# Mutating a nanobody against the CarH repressor

The target was the HTH-type transcriptional repressor CarH from Myxococcus xanthus.

Target sequence: MAERTYRINIAAELAGVRVELIRAWERRYGVLTPRRTPAGYRAYTDRDVAVLKQLKRLTDEGVAISEAAKLLPQLMEGLEAEVAGRGASQDARPHAETWRESMLAATQAYDQPRVSDVLDEVLAALPPLKAFDEVLAPLLCDVGERWESGTLTVAQEHLVSQMVRARLVSLLHAAPLGRHRHGVLACFPEEEHEMGLLGAALRLRHLGVRVTLLGQRVPAEDLGRAVLALRPDFVGLSTVASRSAEDFEDTLTRLRQALPRGLPVWVGGAAARSHQAVCERLAVHVFQGEEDWDRLAGT

Starting nanobody, numbered sequentially rather than by an antibody scheme: EVQLVESGGGVVQPGGSLRLSCAASGFTFSSYAMSWVRQAPGKGPEWVSEISGSGGSTYYADSVKGRFTISRDNSKNTLYLQMNSLRPEDTALYYCARDKYSWYRGGMDVSSQGTLVTVSS

Backbone model:
């Protein structure tokens, strides 16, 4: 069973707050991040209603809304403990799982309008990086696994991946332009999976890095020519497909040799972590975790 | 609050087996890939294995391939590592980590404290 939710007009009635004020608080102070229903409406939970009631109470007592927002975490911690102790919890699957299940079902049915509706809902409800990390990338991984196992066709995989790619490109174009460093991003020459590279590009742009995204199917020699012309601060490479240690080393050797010796080269993706010793011998950094973003961005 | 709590470490003879568990809470478990990492005495961290959010894709460091098996049960929010044919060089502190898909894997951001595995006679 899904968690009980309310449309904005019912949430407003329950909390005693005008709809326009709810929208203003959401927009200006980020005190709520309501999900959308499959039909596209904002869905407010019992917790969201409790948040609205607390903001109403504090502002009625003369507390500025900006200050009331700062007080919410501690107030809500106490209220959440109290609510958990009072009510029987309904089975509430996380929204991310529900969105992925809806998109998968729509993909299986070739229902492009439905996939589009759910994508719009996700991107309206979550910041771009969180939408990518929690919904879009896991979905594409699952779709790729199902395609490989035979439970989805190539056409089904293409349908969803093309729609997701289009949205990621739009998010990338809307992200702030970076000025303080320059990264050139490309996939390994034989790598067909571009989505991780797009996710990395999006993250780097939000960290202020200028990104030149070359994508897939760039031969090592052509990457070298691009790097000589662009003079970037680093190269980021992506590889996902499993490879033998021999094949991985051969490919990475060609890439490293095509690039200037002093230029930092980073590689991300599961195949890179499987062959970390090869990367170390070739003086290529393996992306491991969140702290590596600061090193890439020069911060 | 995101929590990862591991268990299953201990002392085992060479050639033996152990199964590690990692219980996850405070986040949508199925949305994240999960990894096992180990740190031998006097060495830096070594990534061991990764499993996708669905469980459909697994990856292993060359040093453990064929001997270790990663798995997960999303209904129990639990990650596992089955370690077989253990060797003295597998002696390490083993911990689990939540892994983001940001570079299509390789975004570890939260880890457990670790459980010690000792392989010796």
């Amino acid at each position: 069973m899904a968690e009980r939710t309310y449309r904005i007009n019912i949430a407003a009635e329950l909390a005693g707050v005008r709809v326009e004020l709810i929208r203003a608080w959401e927009r200006r102070y980020g005190v709520l991040t309501p999900r959308r229903t499959p039909a596209g409406y904002r869905a407010y939970t019992d917790r969201d209603v409790a948040v609205l009631k607390q903001l109403k109470r504090l502002t009625d007592e003369g507390v500025a809304i900006s200050e009331a927002a700062k007080l919410l975490p501690q107030l809500m911690e106490g209220l959440e403990a109290e609510v958990a102790g009072r009510g029987a919890s309904q089975d509430a699957r996380p929204h991310a799982e529900t969105w992925r299940e809806s998109m998968l079902a729509a993909t299986q049915a070739y229902d492009q309008p439905r996939v589009s509706d759910v994508l719009d809902e996700v991107l309206a409800a979550l910041p771009p990086l969180k939408a990518f990390d929690e919904v879009l990338a896991p979905l594409l991984c699952d779709v790729g696994e199902r395609w490989e196992s035979g439970t989805l066709t190539v056409a089904q995989e293409h349908l969803v991946s093309q729609m997701v790619r289009a949205r990621l490109v739009s998010l990338l174009h809307a992200a702030p332009l970076g000025r303080h460093r320059h990264g050139v991003l490309a996939c390994f020459p034989e790598e067909e999976h571009e989505m991780g590279l797009l996710g990395a590009a999006l993250r780097l742009r939000h960290l202020g890095v200028r990104v030149t995204l070359l994508g897939q199917r760039v031969p090592a020699e052509d990457l070298g020519r691009a790097v000589l012309a662009l003079r970037p601060d680093f190269v980021g490479l992506s590889t996902v497909a499993s490879r033998s240690a021999e094949d991985f080393e051969d490919t990475l050797t060609r890439l490293r040799q095509a690039l200037p010796r002093g230029l930092p080269v980073w590689v991300g993706g599961a195949a890179a972590r499987s062959h970390q010793a090869v990367c170390e011998r070739l003086a290529v950094h393996v992306f491991q975790g969140e702290e590596d973003w600061d090193r890439l961005a020069g911060t | 609050e995101v929590q990862l709590v591991e268990s299953g470490g201990g002392v085992v003879q060479p050639g033996g087996s152990l199964r590690l568990s990692c219980a996850a809470s405070g986040f949508t478990f199925s949305s994240y890939a999960m990894s096992w990492v180990r740190q031998a005495p006097g060495k830096g961290p070594e990534w061991v294995s990764e499993i996708s959010g669905s469980g459909g894709s697994t990856y292993y460091a060359d040093s453990v391939k064929g001997r270790f098996t990663i798995s997960r049960d999303n209904s129990k929010n639990t990650l596992y590592l089955q370690m077989n044919s253990l060797r003295p060089e597998d002696t390490a502190l083993y911990y689990c980590a939540r892994d983001k898909y940001s570079w299509y894997r390789g975004g570890m951001d939260v880890s457990s404290q670790g459980t010690l595995v000792t392989v010796s006679s």

All structures and outcomes here were predicted computationally, and none was checked by experiment.

## Design 1: serine in place of Glu50

First up was serine in place of Glu50, at the start of CDR2: probably looser, by prediction, than the baseline, the starting nanobody. The glutamate had formed a salt bridge with target Arg273. Serine still hydrogen-bonded to that arginine, but it is short and neutral, so the lost charge pairing was the likely cost. Glu50 stayed.

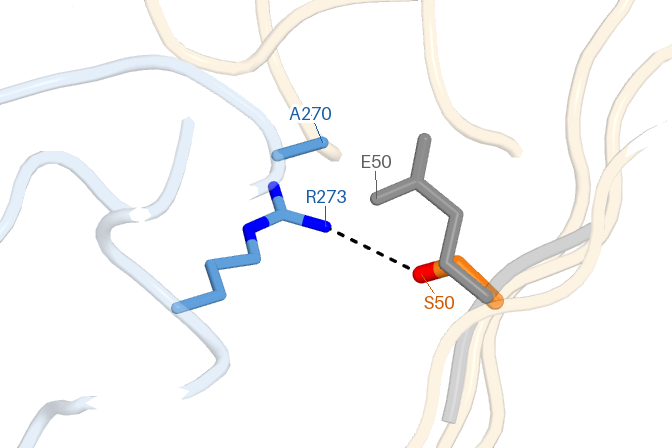
Serine (orange) in place of the binder's Glu50 (gray), with target Ala270 and Arg273 in blue. Each close-up shows one of several predicted models, with close polar atoms joined by dashes; the discussion ignores those that don't recur across predictions.

## Design 2: leucine in place of Pro45, tyrosines in place of Trp47 and Ser102

With leucine in place of framework Pro45 and tyrosines in place of framework Trp47 and CDR3's Ser102, the binder was predicted to hold the target about as firmly as before.

Ser102 had only grazed the target, whereas Tyr102 lay against target Asp133, Arg203 and Trp293 and hydrogen-bonded to Asp133, Arg203 and Glu290. Tyr47 kept the tryptophan's contact with target Arg273 and added Ser274 and Gln276, while Leu45 merely brushed Gln276. Losses elsewhere, including binder Asp62's backbone bond to target Ser274, may have offset these gains. The baseline was unchanged.

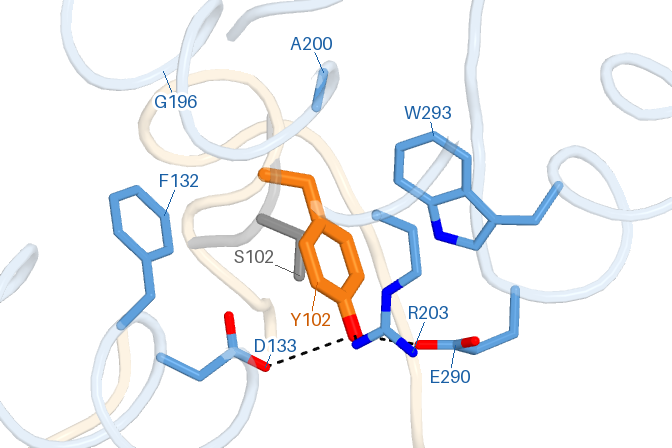
Tyrosine in place of the binder's Ser102, with target residues including Asp133, Arg203, Glu290 and Trp293.

## Design 3: aspartate in place of Glu50

For aspartate in place of Glu50, the computed outcome was a binder likely on par with the baseline. The shorter acid preserved the salt bridge to target Arg273, although binder Asp62 lost its hydrogen bonds to target Ser274 and His275. Set beside the serine result, this suggested that charge mattered more here than length. Glu50 was retained.

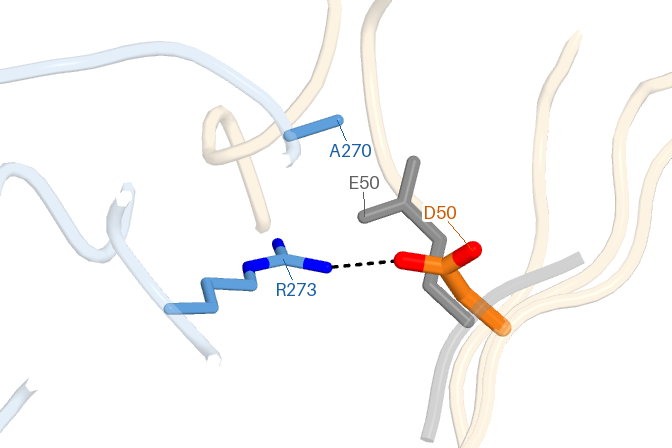
Aspartate in place of the binder's Glu50, beside target Ala270 and Arg273.

## Design 4: tyrosine in place of Ser102, glutamate in place of Met108

Next came tyrosine in place of Ser102 and glutamate in place of Met108, both in CDR3: modelled as probably looser than the baseline.

Tyr102 settled against target Arg203, Phe287, Glu290 and Trp293. Met108 had bonded backbone to backbone with target Glu290, while Glu108 did so with Gln288 and formed a salt bridge to Arg273. That arginine already had binder Glu50 and Asp99 as partners, so another acid may have gained too little to pay for shedding its water. The mutations' effects were not separated, and the pair was dropped.

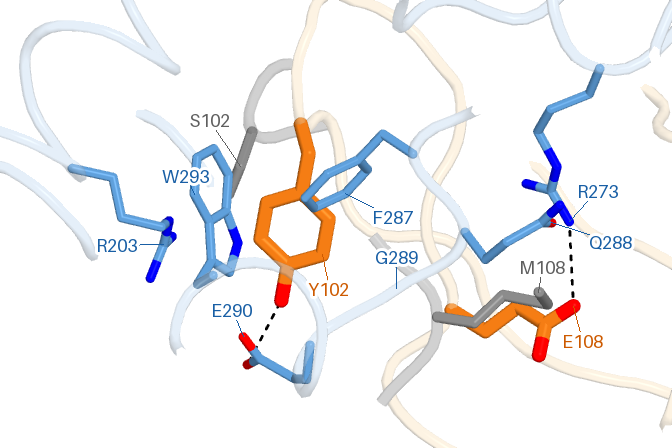
Tyrosine and glutamate in place of the binder's Ser102 and Met108, with target residues including Arg203, Arg273, Gln288 and Glu290.

## Design 5: tyrosines in place of Trp47 and Ser102

With tyrosines in place of Trp47 and Ser102, the binder was expected to hold the target more firmly.

Where the small serine had hardly reached, Tyr102 rested against target Arg203, Phe287, Glu290 and Trp293 and hydrogen-bonded to Glu290. A ring tipped with a hydroxyl suits such a mix of aromatic and charged neighbours. Tyr47 covered target Ser274 as well as Arg273, and the backbones of binder Tyr47 and Pro45 bonded to target Gln276.

The pair shared the credit, and this design became the baseline. Design 2 differed only by Leu45, so leucine apparently cancelled the benefit, perhaps because proline's rigidity helped position the backbone.

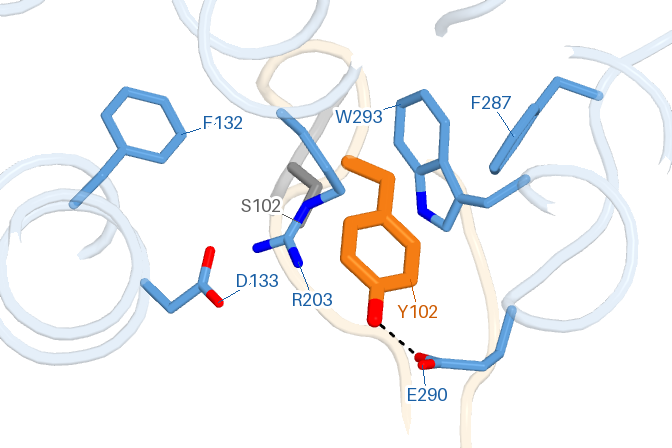
Tyrosine in place of the binder's Ser102, with target residues including Arg203, Phe287, Glu290 and Trp293.

## Design 6: lysine in place of Ser54, serine in place of Val110

For lysine in place of CDR2's Ser54 and serine in place of Val110, at the end of CDR3, the prediction was a binder likely far looser than the baseline.

Ser54 had hydrogen-bonded to target Glu145. Lysine stayed in touch with that acid but brought its positive charge near target Arg146. The binder also shifted, losing its backbone bonds to target Gln276. Position 110 made no lasting target contact with either side chain, so charge repulsion and weakened support for CDR3 were both possible causes. The design was set aside.

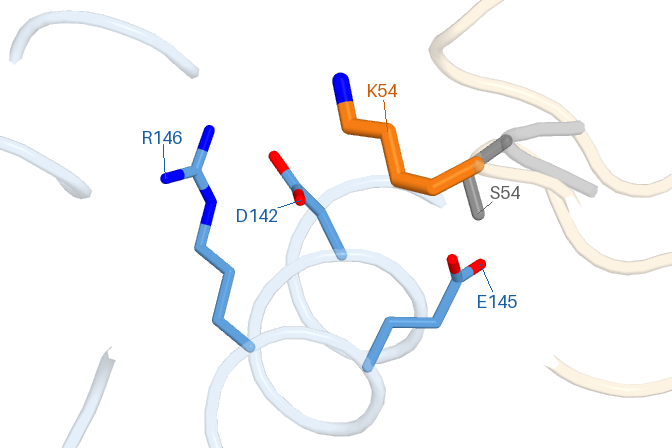
Lysine in place of the binder's Ser54, near target Asp142, Glu145 and Arg146.

## Design 7: tryptophan in place of Tyr47, alanine in place of Glu50, serine in place of Tyr102

Then came alanine in place of Glu50, with Trp47 and Ser102 restored: probably looser than the baseline, as computed. Alanine could not sustain the salt bridge to target Arg273, Ser102 gave up the patch around target Phe287 and Trp293, and Trp47 lost contact with target Ser274. The binder moved as well. Any of these losses could have contributed, and the baseline stood.

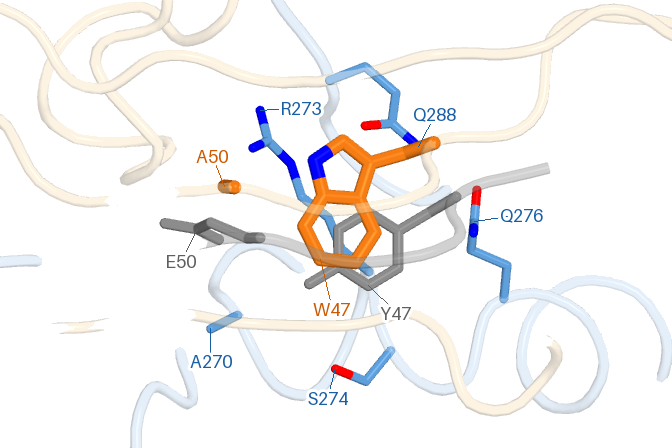
Tryptophan and alanine in place of the binder's Tyr47 and Glu50, with target residues including Arg273, Ser274 and Gln276.

## Design 8: tryptophan in place of Tyr47, tyrosine in place of Glu50, serine in place of Tyr102

With tyrosine in place of Glu50 and the same reversions to Trp47 and Ser102, the modelled binder held the target far less firmly. Tyr50 only skimmed target Arg273, and Ser102 traded the ring's broad contact for a hydrogen bond to the backbone of target Gly269. The drop exceeded that with alanine in the same background, suggesting that bulk at position 50 added to the cost of losing the charge. Nothing was carried forward.

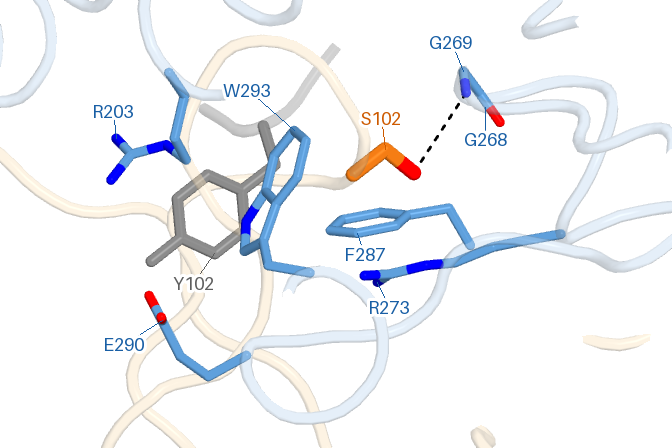
Serine in place of the binder's Tyr102, with target residues including Gly269, Phe287 and Trp293.

## Design 9: tryptophan in place of Tyr47, valine in place of Glu50, serine in place of Tyr102

For valine in place of Glu50, again with Trp47 and Ser102 restored, the computed outcome was a binder likely looser than the baseline. Val50 made only glancing contact with target Ala270 and Arg273, as did Ser102 with target Asp133 and Arg203. A hydrophobic side chain offers arginine no charge partner, though the reversions may also have caused the decline. The baseline stayed.

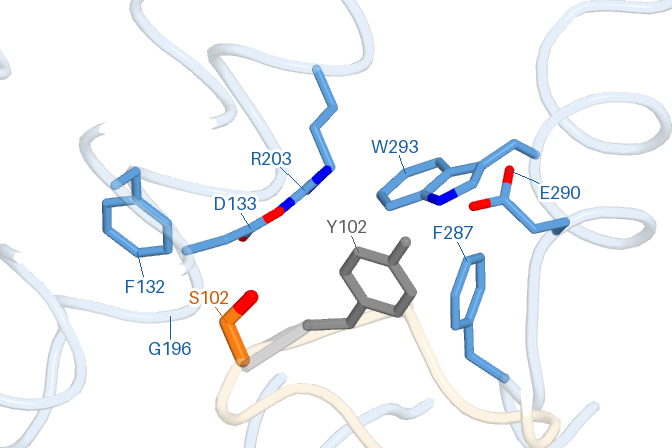
Serine in place of the binder's Tyr102, with target residues including Asp133, Arg203 and Glu290.

## Design 10: asparagine in place of Ser31

Next was asparagine in place of Ser31, in CDR1: probably tighter than the baseline, by prediction. Serine had hydrogen-bonded to target Arg100. The longer asparagine, whose amide oxygen is a good acceptor for arginine, kept that bond and also leaned against the residue. This closer fit plausibly helped, as may a new contact between binder Tyr59 and target Ala271. Asn31 joined the baseline.

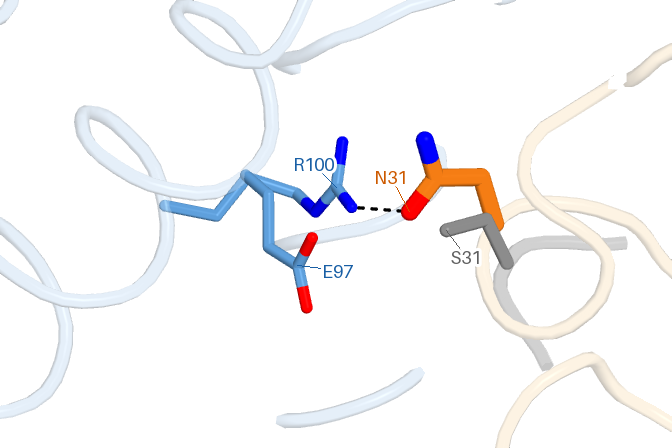
Asparagine in place of the binder's Ser31, beside target Glu97 and Arg100.

## Design 11: proline in place of Ala40, isoleucine in place of Val48, lysine in place of Ser54

With proline in place of Ala40, isoleucine in place of Val48 and lysine in place of Ser54, the binder was predicted to hold the target slightly more firmly.

Framework positions 40 and 48 had no consistent target contact before or after. Lys54 gave up serine's bond to target Glu145 and lay against Asp142, a more suitable neighbour than the arginine it had approached in design 6. Binder Gly56 gained a backbone bond to target Glu145, and binder Ser35 bonded to target Arg273. All three mutations entered the baseline, with none individually shown to help.

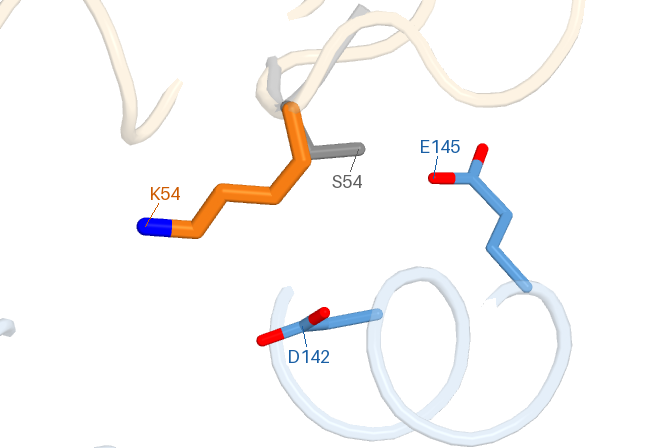
Lysine in place of the binder's Ser54, beside target Asp142 and Glu145.

## Design 12: threonine in place of Gly55

For threonine in place of Gly55, in CDR2, the modelled outcome was a binder likely far looser than the baseline. Threonine turned a faint contact with target Glu145 into close packing and a hydrogen bond. However, binder Asn31 lost its bond to target Arg100 and engaged Glu97, while binder Pro45 and Tyr47 lost contacts with target Gln276 and Ser274. Glycine permits turns that branched threonine disfavors, so a distorted loop may have outweighed the local gain. Gly55 stayed.

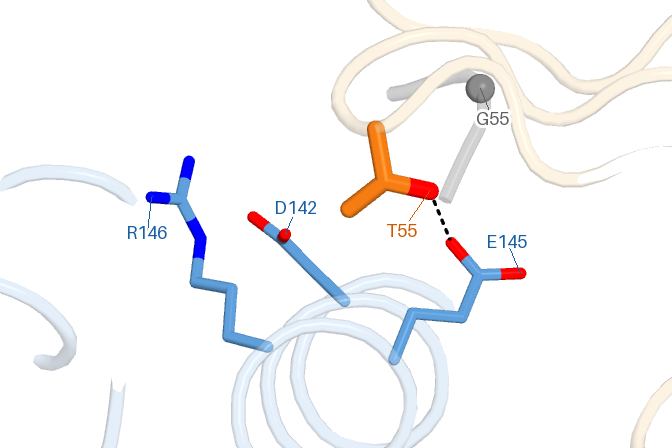
Threonine in place of the binder's Gly55, near target Asp142, Glu145 and Arg146.

## Design 13: aspartate in place of Gly53, lysine in place of Ser57, methionine in place of Leu93

Then came aspartate in place of Gly53 and lysine in place of Ser57, both in CDR2, plus methionine in place of framework Leu93: computed as probably far looser than the baseline. Of the original residues, only Ser57 had steadily engaged the target, hydrogen-bonding to its Glu145. The mutant could not be placed reliably, so disruption of CDR2 was only a guess. The design was discarded.

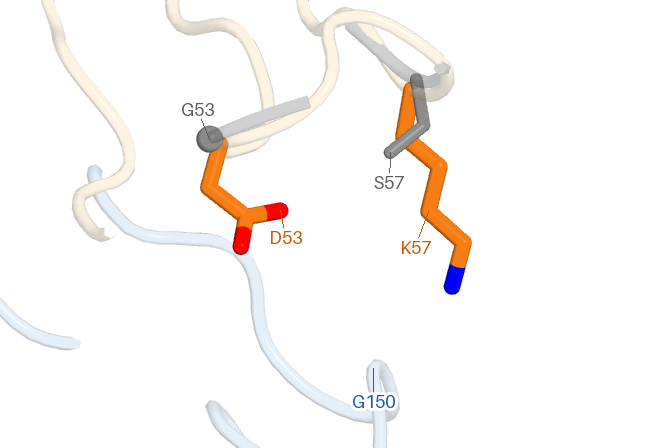
Lysine and aspartate in place of the binder's Ser57 and Gly53, with target Gly150 and the old binder laid onto the new pose.

## Design 14: methionine in place of Leu93

With methionine in place of Leu93 alone, the binder was expected to hold the target less firmly. Neither side chain made lasting contact with CarH, yet binder Ser35, Lys54 and Ser57 lost interactions with target Arg273, Asp142 and Glu145, respectively. The contacts did not explain this distant effect. The drop was smaller than in design 13, implying that the CDR2 pair had added harm there. Leu93 stayed.

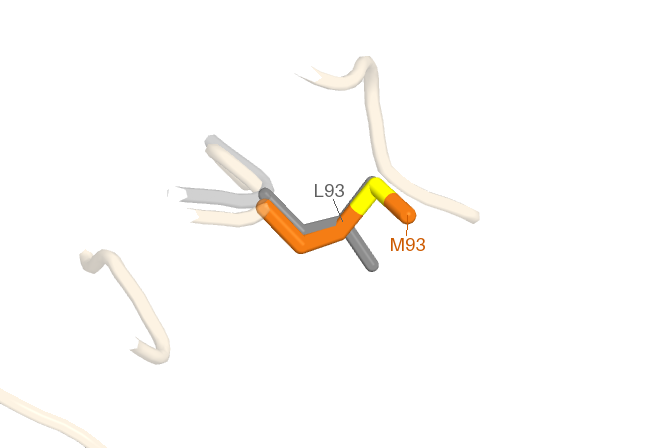
Methionine in place of the binder's Leu93, with no target residue close enough to draw.

## Design 15: tyrosine in place of Gly106

For tyrosine in place of Gly106, in CDR3, the prediction was a binder likely far looser than the baseline. Glycine had sat lightly against target Gly269, Ala270, Arg273 and Phe287. No dependable arrangement of the complex emerged with tyrosine, perhaps because the ring lacked room or the loop needed glycine's flexibility. Gly106 was kept.

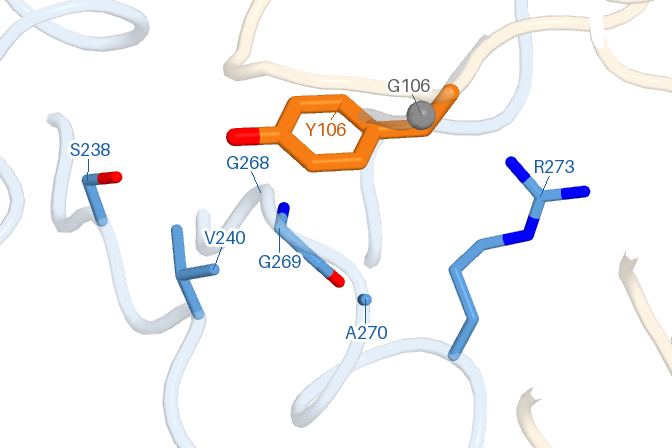
Tyrosine in place of the binder's Gly106, with target residues including Gly269, Ala270 and Arg273.

## The overall best design

Design 11 came out best, with a confidently modelled interface and far better predicted binding than the start. Its new residues were Asn31, Pro40, Tyr47, Ile48, Lys54 and Tyr102.

Final sequence: EVQLVESGGGVVQPGGSLRLSCAASGFTFSNYAMSWVRQPPGKGPEYISEISGKGGSTYYADSVKGRFTISRDNSKNTLYLQMNSLRPEDTALYYCARDKYYWYRGGMDVSSQGTLVTVSS

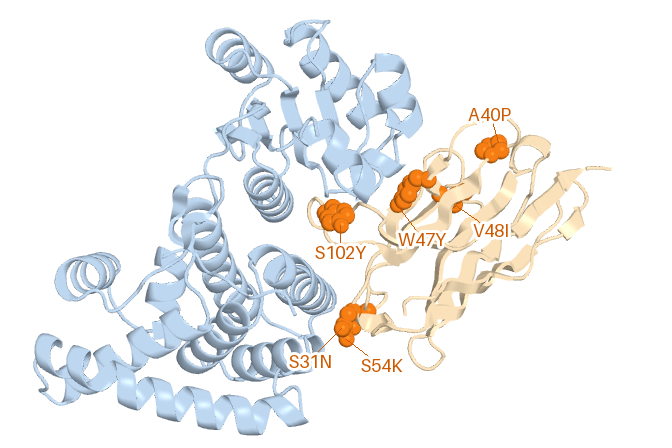
The whole final complex, with the target pale blue, the binder pale orange and side chains that differ from the start as orange spheres.

## What CarH wanted from a binder

The predictions favored an aromatic CDR3. Binder Tyr102 and Trp103 sat against target Phe287 and Trp293, while binder Tyr101 and Tyr104 covered the target helix around Ala137. They also favored an acid at binder position 50, joining Asp99 in pairing with target Arg273.

Around that core, the preferred binder had Pro45 and Tyr47 along the target stretch from Arg273 to Gln276, Asn31 at target Arg100, and small hydrogen-bonding serines at 52 and 57 facing target Glu145.

The predictions argued against neutral residues at binder position 50, leucine at 45, methionine at 93 and larger residues in place of Gly55 or Gly106. Binder Glu108, Ser110, Asp53 and Lys57 were suspect too, though each was tried only alongside other mutations.